# Recognition of an Hpt Domain Surface by a Helical Minibinder

An exposed phenylalanine is the most distinctive residue of this site: an aromatic side chain of a kind that proteins usually bury, sitting on a helix where a partner can reach it. It belongs to an Hpt domain-containing protein from Actinomycetes, and the sequence used here may be one domain of that protein. Hpt domains are best known for relaying phosphoryl groups in bacterial signalling.

Target sequence: MSVFDEEALIKLGRDLTNMRFALQFAQRYRTMLAQRVDRILLALQEDDAVEAMDATLSLKVASTTVGTVELADLALLIEVDVRSRELARARELAARLPDAAARADRALADYLVA

The binder is a minibinder of 79 residues.

Starting design: SEEENREELYERVKEILKEEGLIPEEEIEKISPDAVRAISVVLVNVIREEGGDLAKALELSDEELKKKVRNLYKYLFVP

A model of the two together, with the target as the first chain:
Amino acid sequence: MSVFDEEALIKLGRDLTNMRFALQFAQRYRTMLAQRVDRILLALQEDDAVEAMDATLSLKVASTTVGTVELADLALLIEVDVRSRELARARELAARLPDAAARADRALADYLVA
Amino acid sequence: SEEENREELYERVKEILKEEGLIPEEEIEKISPDAVRAISVVLVNVIREEGGDLAKALELSDEELKKKVRNLYKYLFVP
């Protein structure tokens, strides 16, 4: 499984007929990424399933849109466990988020510089 | 036609964003046309993942559409 699929941003730019917006969206995604991860971790630490679901869906949708597919897949697994009220398993999966987010950010940074 | 359906969805999404006060009216015409379009595109993508399509998006009730648009705005643009 790759970390980043650049075709997602190419598709977004094409669908909007605005590649500049797509690239700016990706840069903004990078600035928001740590906060999105922290929201999930905190919600799960507090056993707040409603907030955990909202935070996880935010990460999943944003990641799918920019093409950070490793994060999107991890968010999907977390979403399944939160929906099933398997919060201990969700926390185990979410513990992987910081490292996955670092990989996603690095991949996006490299792509946006090139 | 697909073009007419995409435009209809765009206008419904734009009106929801204005009604909910998520984007100030004067800003929606300057920066938000691409943001409105991005929400519309992502909405259709999400519905396709559920087995639907653009026609299904247009069949959503106003209440259901408002919920999805409000959530997608938050997911895409708000940390």

The phenylalanine is Phe25 of the target. Phe21 lies near it, and Leu12, Leu16, Leu57, Val61 and Ala62 add further nonpolar surface. Around this greasy area are charged residues: Lys11, Arg28, Arg36 and Arg39 are positive, Asp15 and Asp54 negative. The starting design meets the site with its helix 3, its helix 5 and the chain end that follows. All structures and outcomes here are computed, the latter from a model's own score of the interface, and nothing has been measured. Each mutant is built from the best design so far and replaces it only if it is predicted to be better.

1. R37M replaces Arg37, on helix 3 of the binder, with methionine. The mutant underperforms the best design so far in silico. Arg37 lies against Leu16 of the target, and Met37 does the same. The substitution removes a positive charge and keeps a long, flexible side chain, but the contacts do not show why the prediction drops.

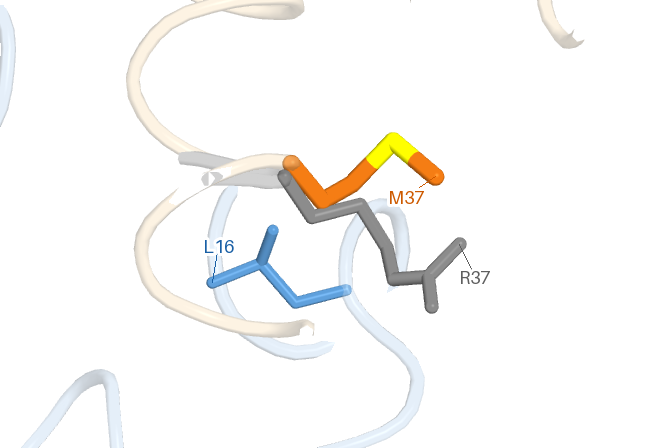
Close-up of R37M, with the old side chain in gray, the new one in orange and target residue Leu16 in blue. Dashes in these pictures mark polar contacts in a single prediction; only those that persist from model to model count as bonds in the text.

2. Y75R places arginine at Tyr75, on helix 5 of the binder. Predicted affinity falls steeply. Tyr75 rests on Leu57, Ser58 and Val61 of the target, while its backbone hydrogen-bonds to Arg36. With Arg75 the model no longer settles on a reliable placement for the residue. A likely reason is that a charged side chain is a poor substitute for an aromatic ring against leucine and valine.

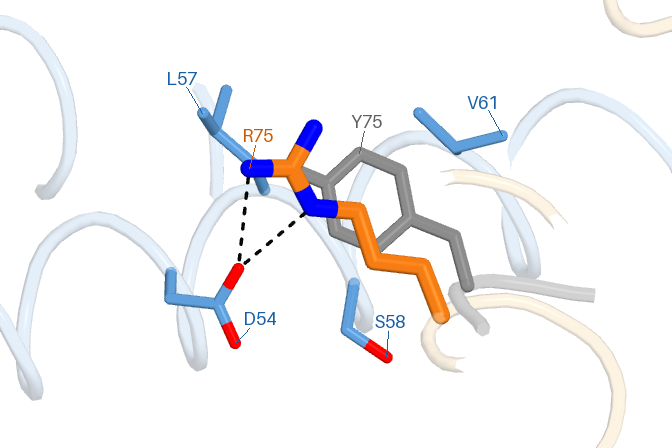
Close-up of Y75R with target residues Asp54, Leu57, Ser58 and Val61.

3. D34E lengthens an acidic side chain on helix 3 of the binder by one carbon. The predicted effect is negative, though not drastic. Asp34 hydrogen-bonds to Asn18 of the target and touches Phe21, and Glu34 retains all of this. The charge is also unchanged, so the extra length is the only obvious suspect, and the contacts themselves do not account for the loss.

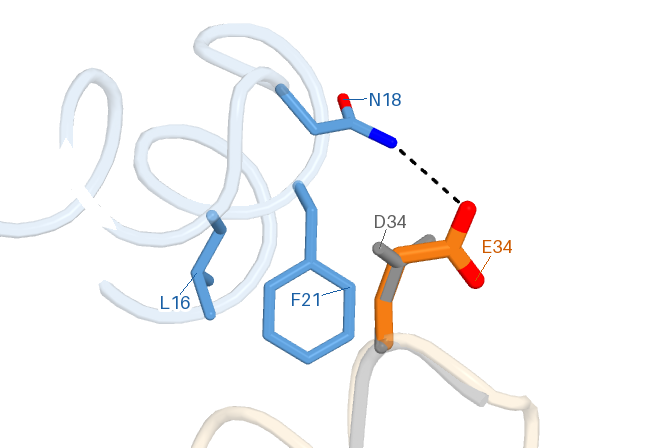
Close-up of D34E with target residues Leu16, Asn18 and Phe21.

4. L72A trims Leu72, on helix 5 of the binder, to alanine. The result is a large predicted loss. Leu72 makes only slight contact with Val61 of the target, and Ala72 makes none that lasts. Contacts elsewhere also vanish: Arg37 with Leu16, Val41 with Asp15, and Phe77 with Phe21. Such a wide effect suggests that the bulk of Leu72 helps hold the binder in position, beyond its own small contact.

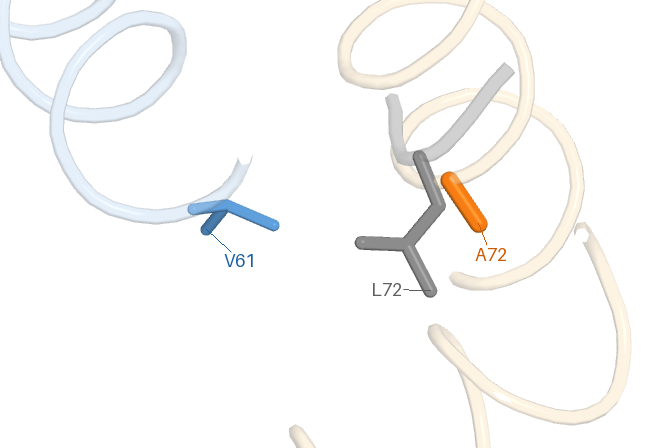
Close-up of L72A with target residue Val61.

5. R37Y puts a tyrosine at position 37 on helix 3 of the binder. It underperforms by a wide margin in silico. Like Arg37, Tyr37 lies against Leu16 of the target, so the recorded contact is the same before and after. A bulky, rigid ring may suit this spot poorly, but the contacts do not demonstrate it.

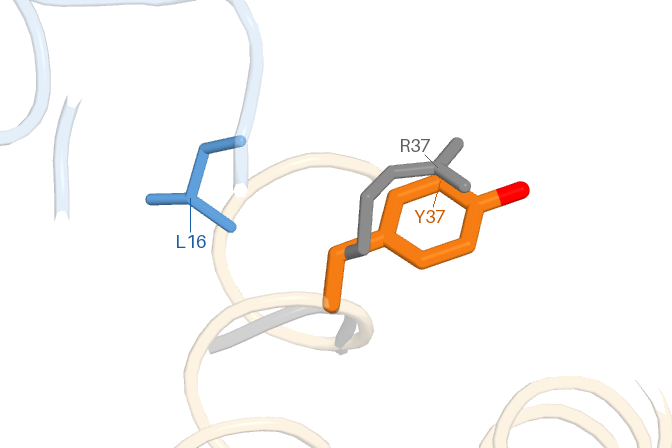
Close-up of R37Y with target residue Leu16.

6. L76I exchanges Leu76, on helix 5 of the binder, for its isomer isoleucine. Predicted affinity is much lower. Leu76 covers Phe25 and Thr65 of the target; Ile76 keeps Phe25, loses Thr65 and gains a backbone hydrogen bond to Arg36. The neighbouring Phe77 loses both Phe21 and Phe25. The two side chains are equally greasy, so the difference probably lies in shape, with the branch now closer to the backbone.

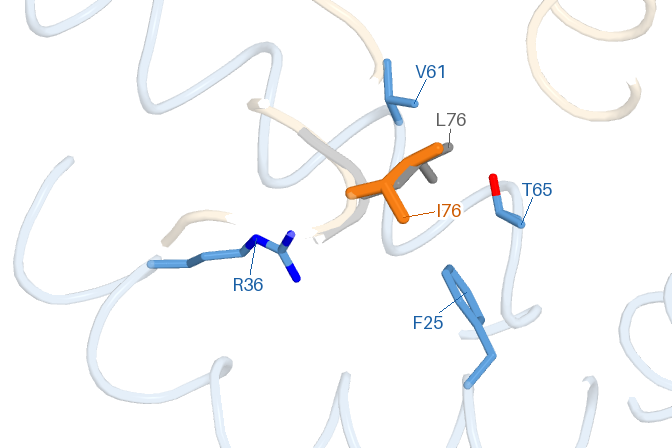
Close-up of L76I with target residues Phe25, Arg36, Val61 and Thr65.

7. E49V turns an acidic residue on helix 3 of the binder into valine. The mutant shows a large predicted loss. Glu49 only grazes Thr64 of the target, and Val49 has no steady contact. Arg37 also leaves Leu16, and the binder's Arg48 comes close to Lys11, a residue of like charge. Removing a negative charge from this region may leave it too positive, although so small a direct contact explains little of the drop.

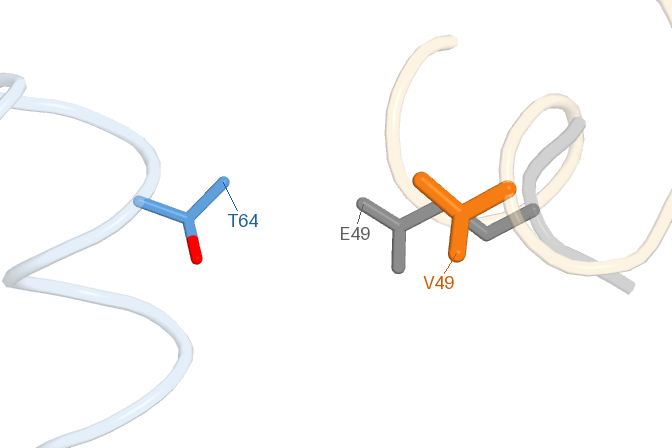
Close-up of E49V with target residue Thr64.

8. V42L enlarges Val42, on helix 3 of the binder, to leucine. Predicted affinity falls sharply. Val42 has light contact with Val61 and Thr65 of the target, whereas Leu42 reaches Leu12, Phe21 and Phe25. Elsewhere Glu27 forms a salt bridge with Arg28 and Ile31 meets Phe21, but Lys30 also nears Arg28, and Asp34 loses both Asn18 and Phe21. The added greasy contact does not pay off, perhaps because the larger side chain forces a rearrangement.

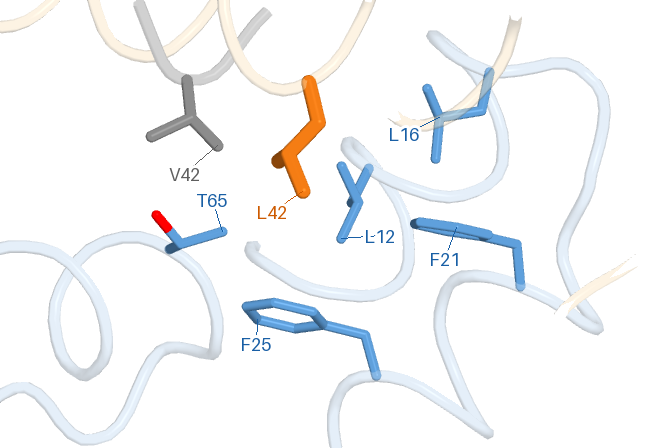
Close-up of V42L, the old binder laid onto the new pose, with target residues Leu12, Leu16, Phe21, Phe25 and Thr65.

9. D34P substitutes proline for Asp34 on helix 3 of the binder. The predicted effect is close to nil. Asp34's hydrogen bond to Asn18 of the target disappears, while contact with Phe21 survives and the adjacent Ala35 now touches Phe21 too. It seems that the polar link to Asn18 contributes little that nonpolar contact with Phe21 cannot replace.

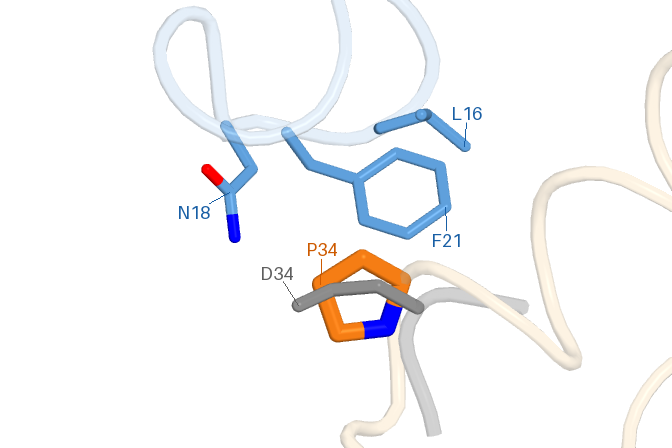
Close-up of D34P with target residues Leu16, Asn18 and Phe21.

10. P79E changes Pro79, the last residue of the binder, to glutamate. The mutant is far behind the best design so far in silico. Pro79 sits on Met32 and Gln35 of the target; Glu79 holds on to Gln35 but gives up Met32. A charged side chain is an unlikely partner for methionine, and no salt bridge to the target's nearby arginines appears in compensation.

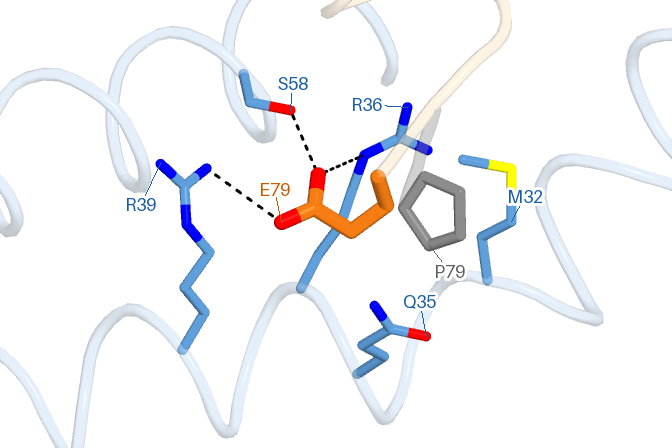
Close-up of P79E with target residues Met32, Gln35, Arg36, Arg39 and Ser58.

11. V41N introduces asparagine at Val41, on helix 3 of the binder. This brings a predicted loss of moderate size. Val41 lies firmly against Asp15 of the target, while Asn41 has only faint contact with Asp15 and Leu16. The polar amide forms no hydrogen bond there, so the substitution probably gives up nonpolar contact and receives nothing in return.

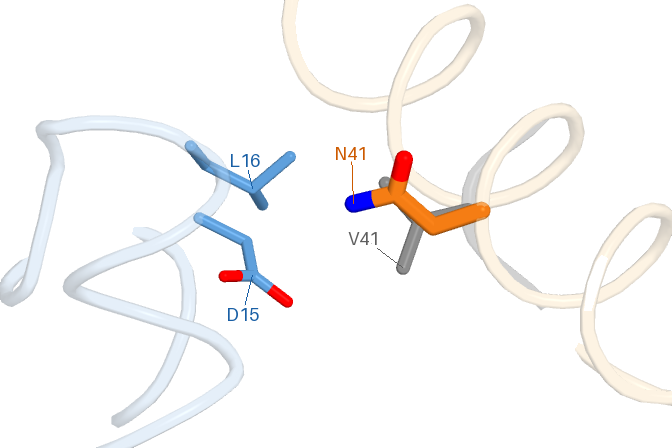
Close-up of V41N with target residues Asp15 and Leu16.

12. V42M installs methionine at Val42 on helix 3 of the binder. In silico it is on a par with the best design so far. Met42 reaches Leu12, Leu16, Phe21 and Phe25 of the target. Arg37 gains a hydrogen bond to the backbone of Leu16, Asn45 gains one to Asp15, and Val41 meets Leu16, while Asp34 loses Asn18 and Phe21. Gains and losses appear to balance. Methionine's flexible, unbranched chain may be easier to fit here than leucine's.

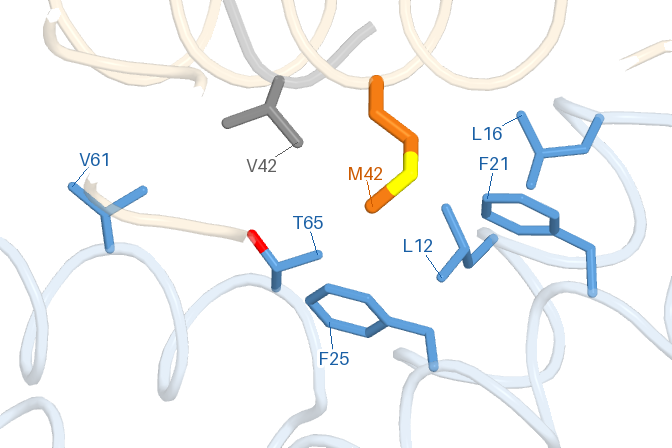
Close-up of V42M with target residues Leu12, Leu16, Phe21, Phe25, Val61 and Thr65.

13. A35S adds a hydroxyl group to Ala35 on helix 3 of the binder. Predicted affinity is essentially unchanged. Alanine and serine alike have only marginal contact with Phe21 of the target. The two are similar in size, and the new hydroxyl finds no hydrogen-bonding partner on the target, which fits the flat result.

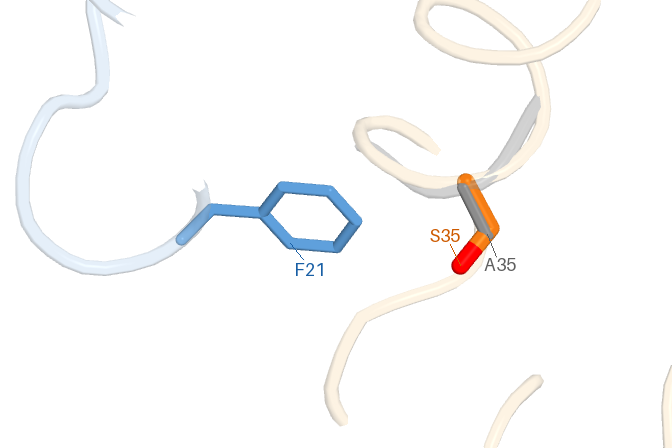
Close-up of A35S with target residue Phe21.

14. Y75L puts leucine in place of Tyr75 on helix 5 of the binder. A large predicted loss follows. The tyrosine's contacts with Leu57, Ser58 and Val61 of the target, and its backbone hydrogen bond to Arg36, give way to a placement the model cannot settle. Leucine is nonpolar, as arginine is not, yet both fail in prediction, which suggests that greasiness alone is not enough and that the aromatic side chain matters.

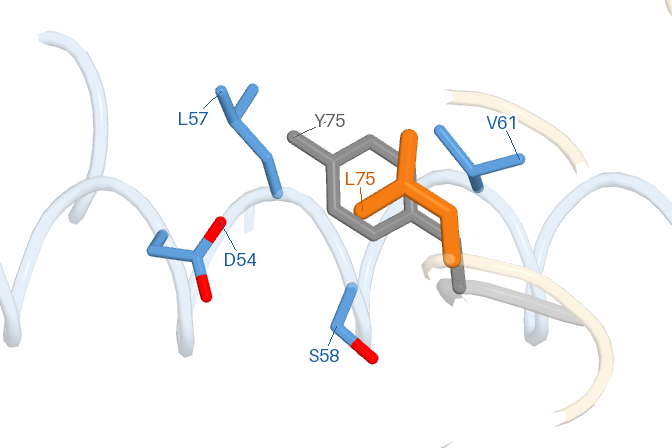
Close-up of Y75L with target residues Asp54, Leu57, Ser58 and Val61.

15. S40Q extends Ser40, on helix 3 of the binder, to glutamine. The mutant outperforms in silico and becomes the best design so far. Ser40 has no steady contact with the target, while Gln40 lightly touches Leu16. The binder also shifts: Arg6 hydrogen-bonds to the backbone of Asp15, Arg37 meets Phe21 and Val41 meets Leu16, while Asp34 gives up Asn18 and Phe21. The longer side chain may help by reaching the target, but much of the gain could come from the new pose.

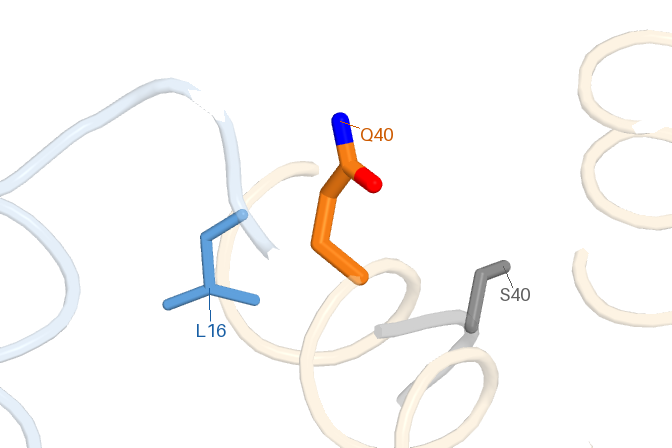
Close-up of S40Q, the old binder laid onto the new pose, with target residue Leu16.

16. P79N, now built with Gln40 in place, replaces the binder's terminal proline with asparagine. The prediction hardly moves. In this pose Pro79 touches Met32 of the target; Asn79 leaves it, lies against Arg36 and hydrogen-bonds to Arg39 and Ser58. The new polar contacts plausibly make up for the lost nonpolar one, as those of Glu79 did not.

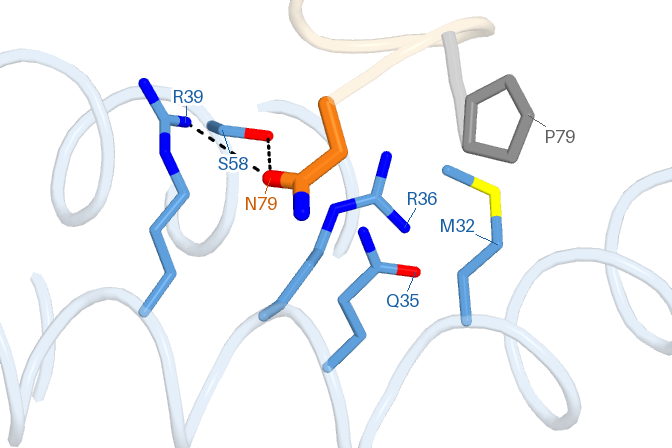
Close-up of P79N, the old binder laid onto the new pose, with target residues Met32, Gln35, Arg36, Arg39 and Ser58.

17. L76F swaps Leu76 on helix 5 of the binder for phenylalanine. Predicted affinity drops heavily. Leu76 now covers Phe25, Val61 and Thr65 of the target and has a backbone hydrogen bond to Arg36. Phe76 keeps the three side-chain contacts and adds Ala62, but the hydrogen bond is gone. Phe77 gains Arg28, and Arg48 loses Thr64. The ring is probably too large to fit without disturbing the backbone.

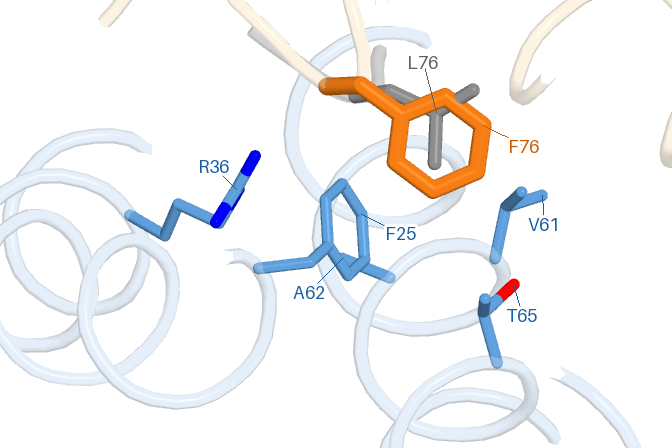
Close-up of L76F with target residues Phe25, Arg36, Val61, Ala62 and Thr65.

18. V44L gives helix 3 of the binder a leucine at Val44. The predicted effect is neutral. Val44 lies against Asp15 of the target, and Leu44 adds Leu16. Arg37 picks up Asn18, but Arg6 loses its hydrogen bond to the backbone of Asp15. The extra nonpolar contact may simply be offset by that lost bond.

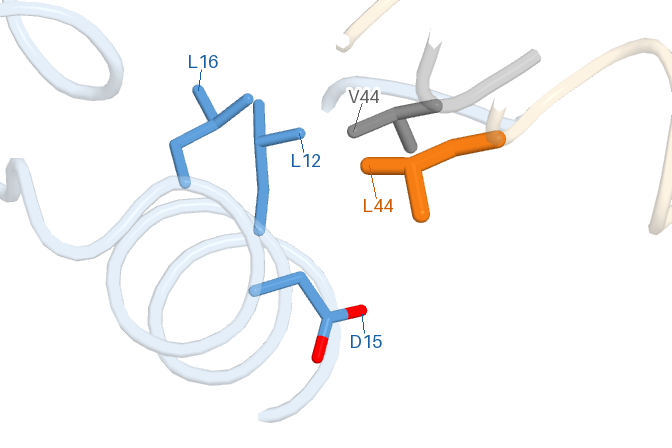
Close-up of V44L with target residues Leu12, Asp15 and Leu16.

19. R37M returns to position 37 on helix 3 of the binder, this time beside Gln40. Here it yields a predicted gain, and the mutant becomes the best design so far. In the shifted pose Arg37 lies against Phe21 and Gln24 of the target; Met37 keeps both and adds Phe25. Arg48 trades Thr64 for a salt bridge with Asp15, though it also nears Lys11, and Phe77 reaches Arg28. A nonpolar, flexible side chain plausibly suits two phenylalanines better than a charged one. With Ser40, the same substitution was predicted to be harmful.

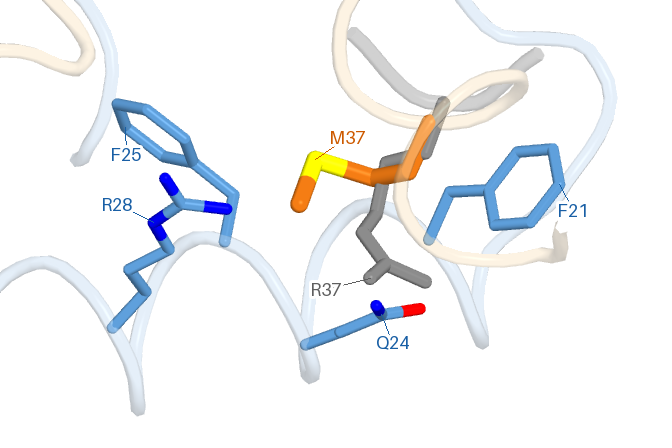
Close-up of R37M in the Gln40 design with target residues Phe21, Gln24, Phe25 and Arg28.

The best design overall carries S40Q/R37M, and its predicted affinity is far higher than that of the starting design.

Final design: SEEENREELYERVKEILKEEGLIPEEEIEKISPDAVMAIQVVLVNVIREEGGDLAKALELSDEELKKKVRNLYKYLFVP

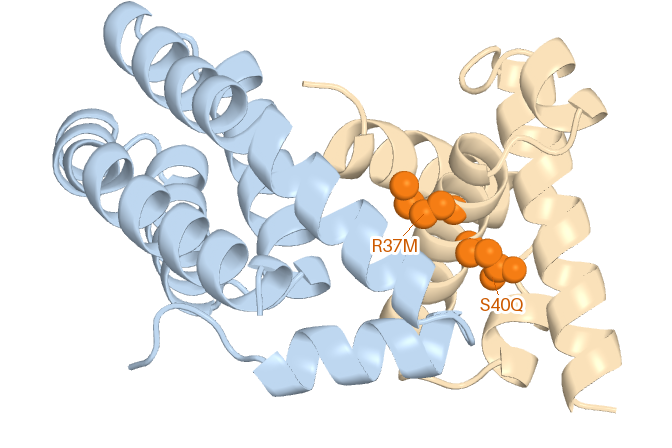
The whole final complex, with the target in pale blue, the binder in pale orange and the side chains that differ from the start as orange spheres.

What this target wants from a binder, as far as the predictions go, is a nonpolar surface shaped to Phe21 and Phe25, with polar contacts at its edges. On helix 5, the predictions favor keeping Tyr75 against Leu57, Ser58 and Val61, since neither a charged nor a plain aliphatic replacement holds up. They favor leucine at 76, over Phe25, Val61 and Thr65, where both a change of branching and a larger ring are costly. Leu72 is best left bulky despite its small contact.

On helix 3, position 37 depends on its surroundings: methionine is favored only once glutamine occupies position 40 and the pose has shifted, and tyrosine fared badly in the one setting where it was tried. Position 41 favors a nonpolar side chain over asparagine. Position 42 tolerates methionine but not leucine, so more contact is no guarantee of a better prediction. Valine and leucine serve equally at 44, as do alanine and serine at 35. At 34, proline matches aspartate while glutamate is worse, so the hydrogen bond to Asn18 looks dispensable. Glu49 is best kept, for reasons the contacts leave unclear.

At the chain end, proline suits Met32, and asparagine can stand in by bonding to Arg39 and Ser58, at least in the shifted pose; glutamate is best avoided. Among the charged residues, Arg48 beside Asp15 is a plausible asset of the final design, but no substitution tested it directly. The broader lesson is to test a substitution again after the pose changes, because its predicted value can change with it.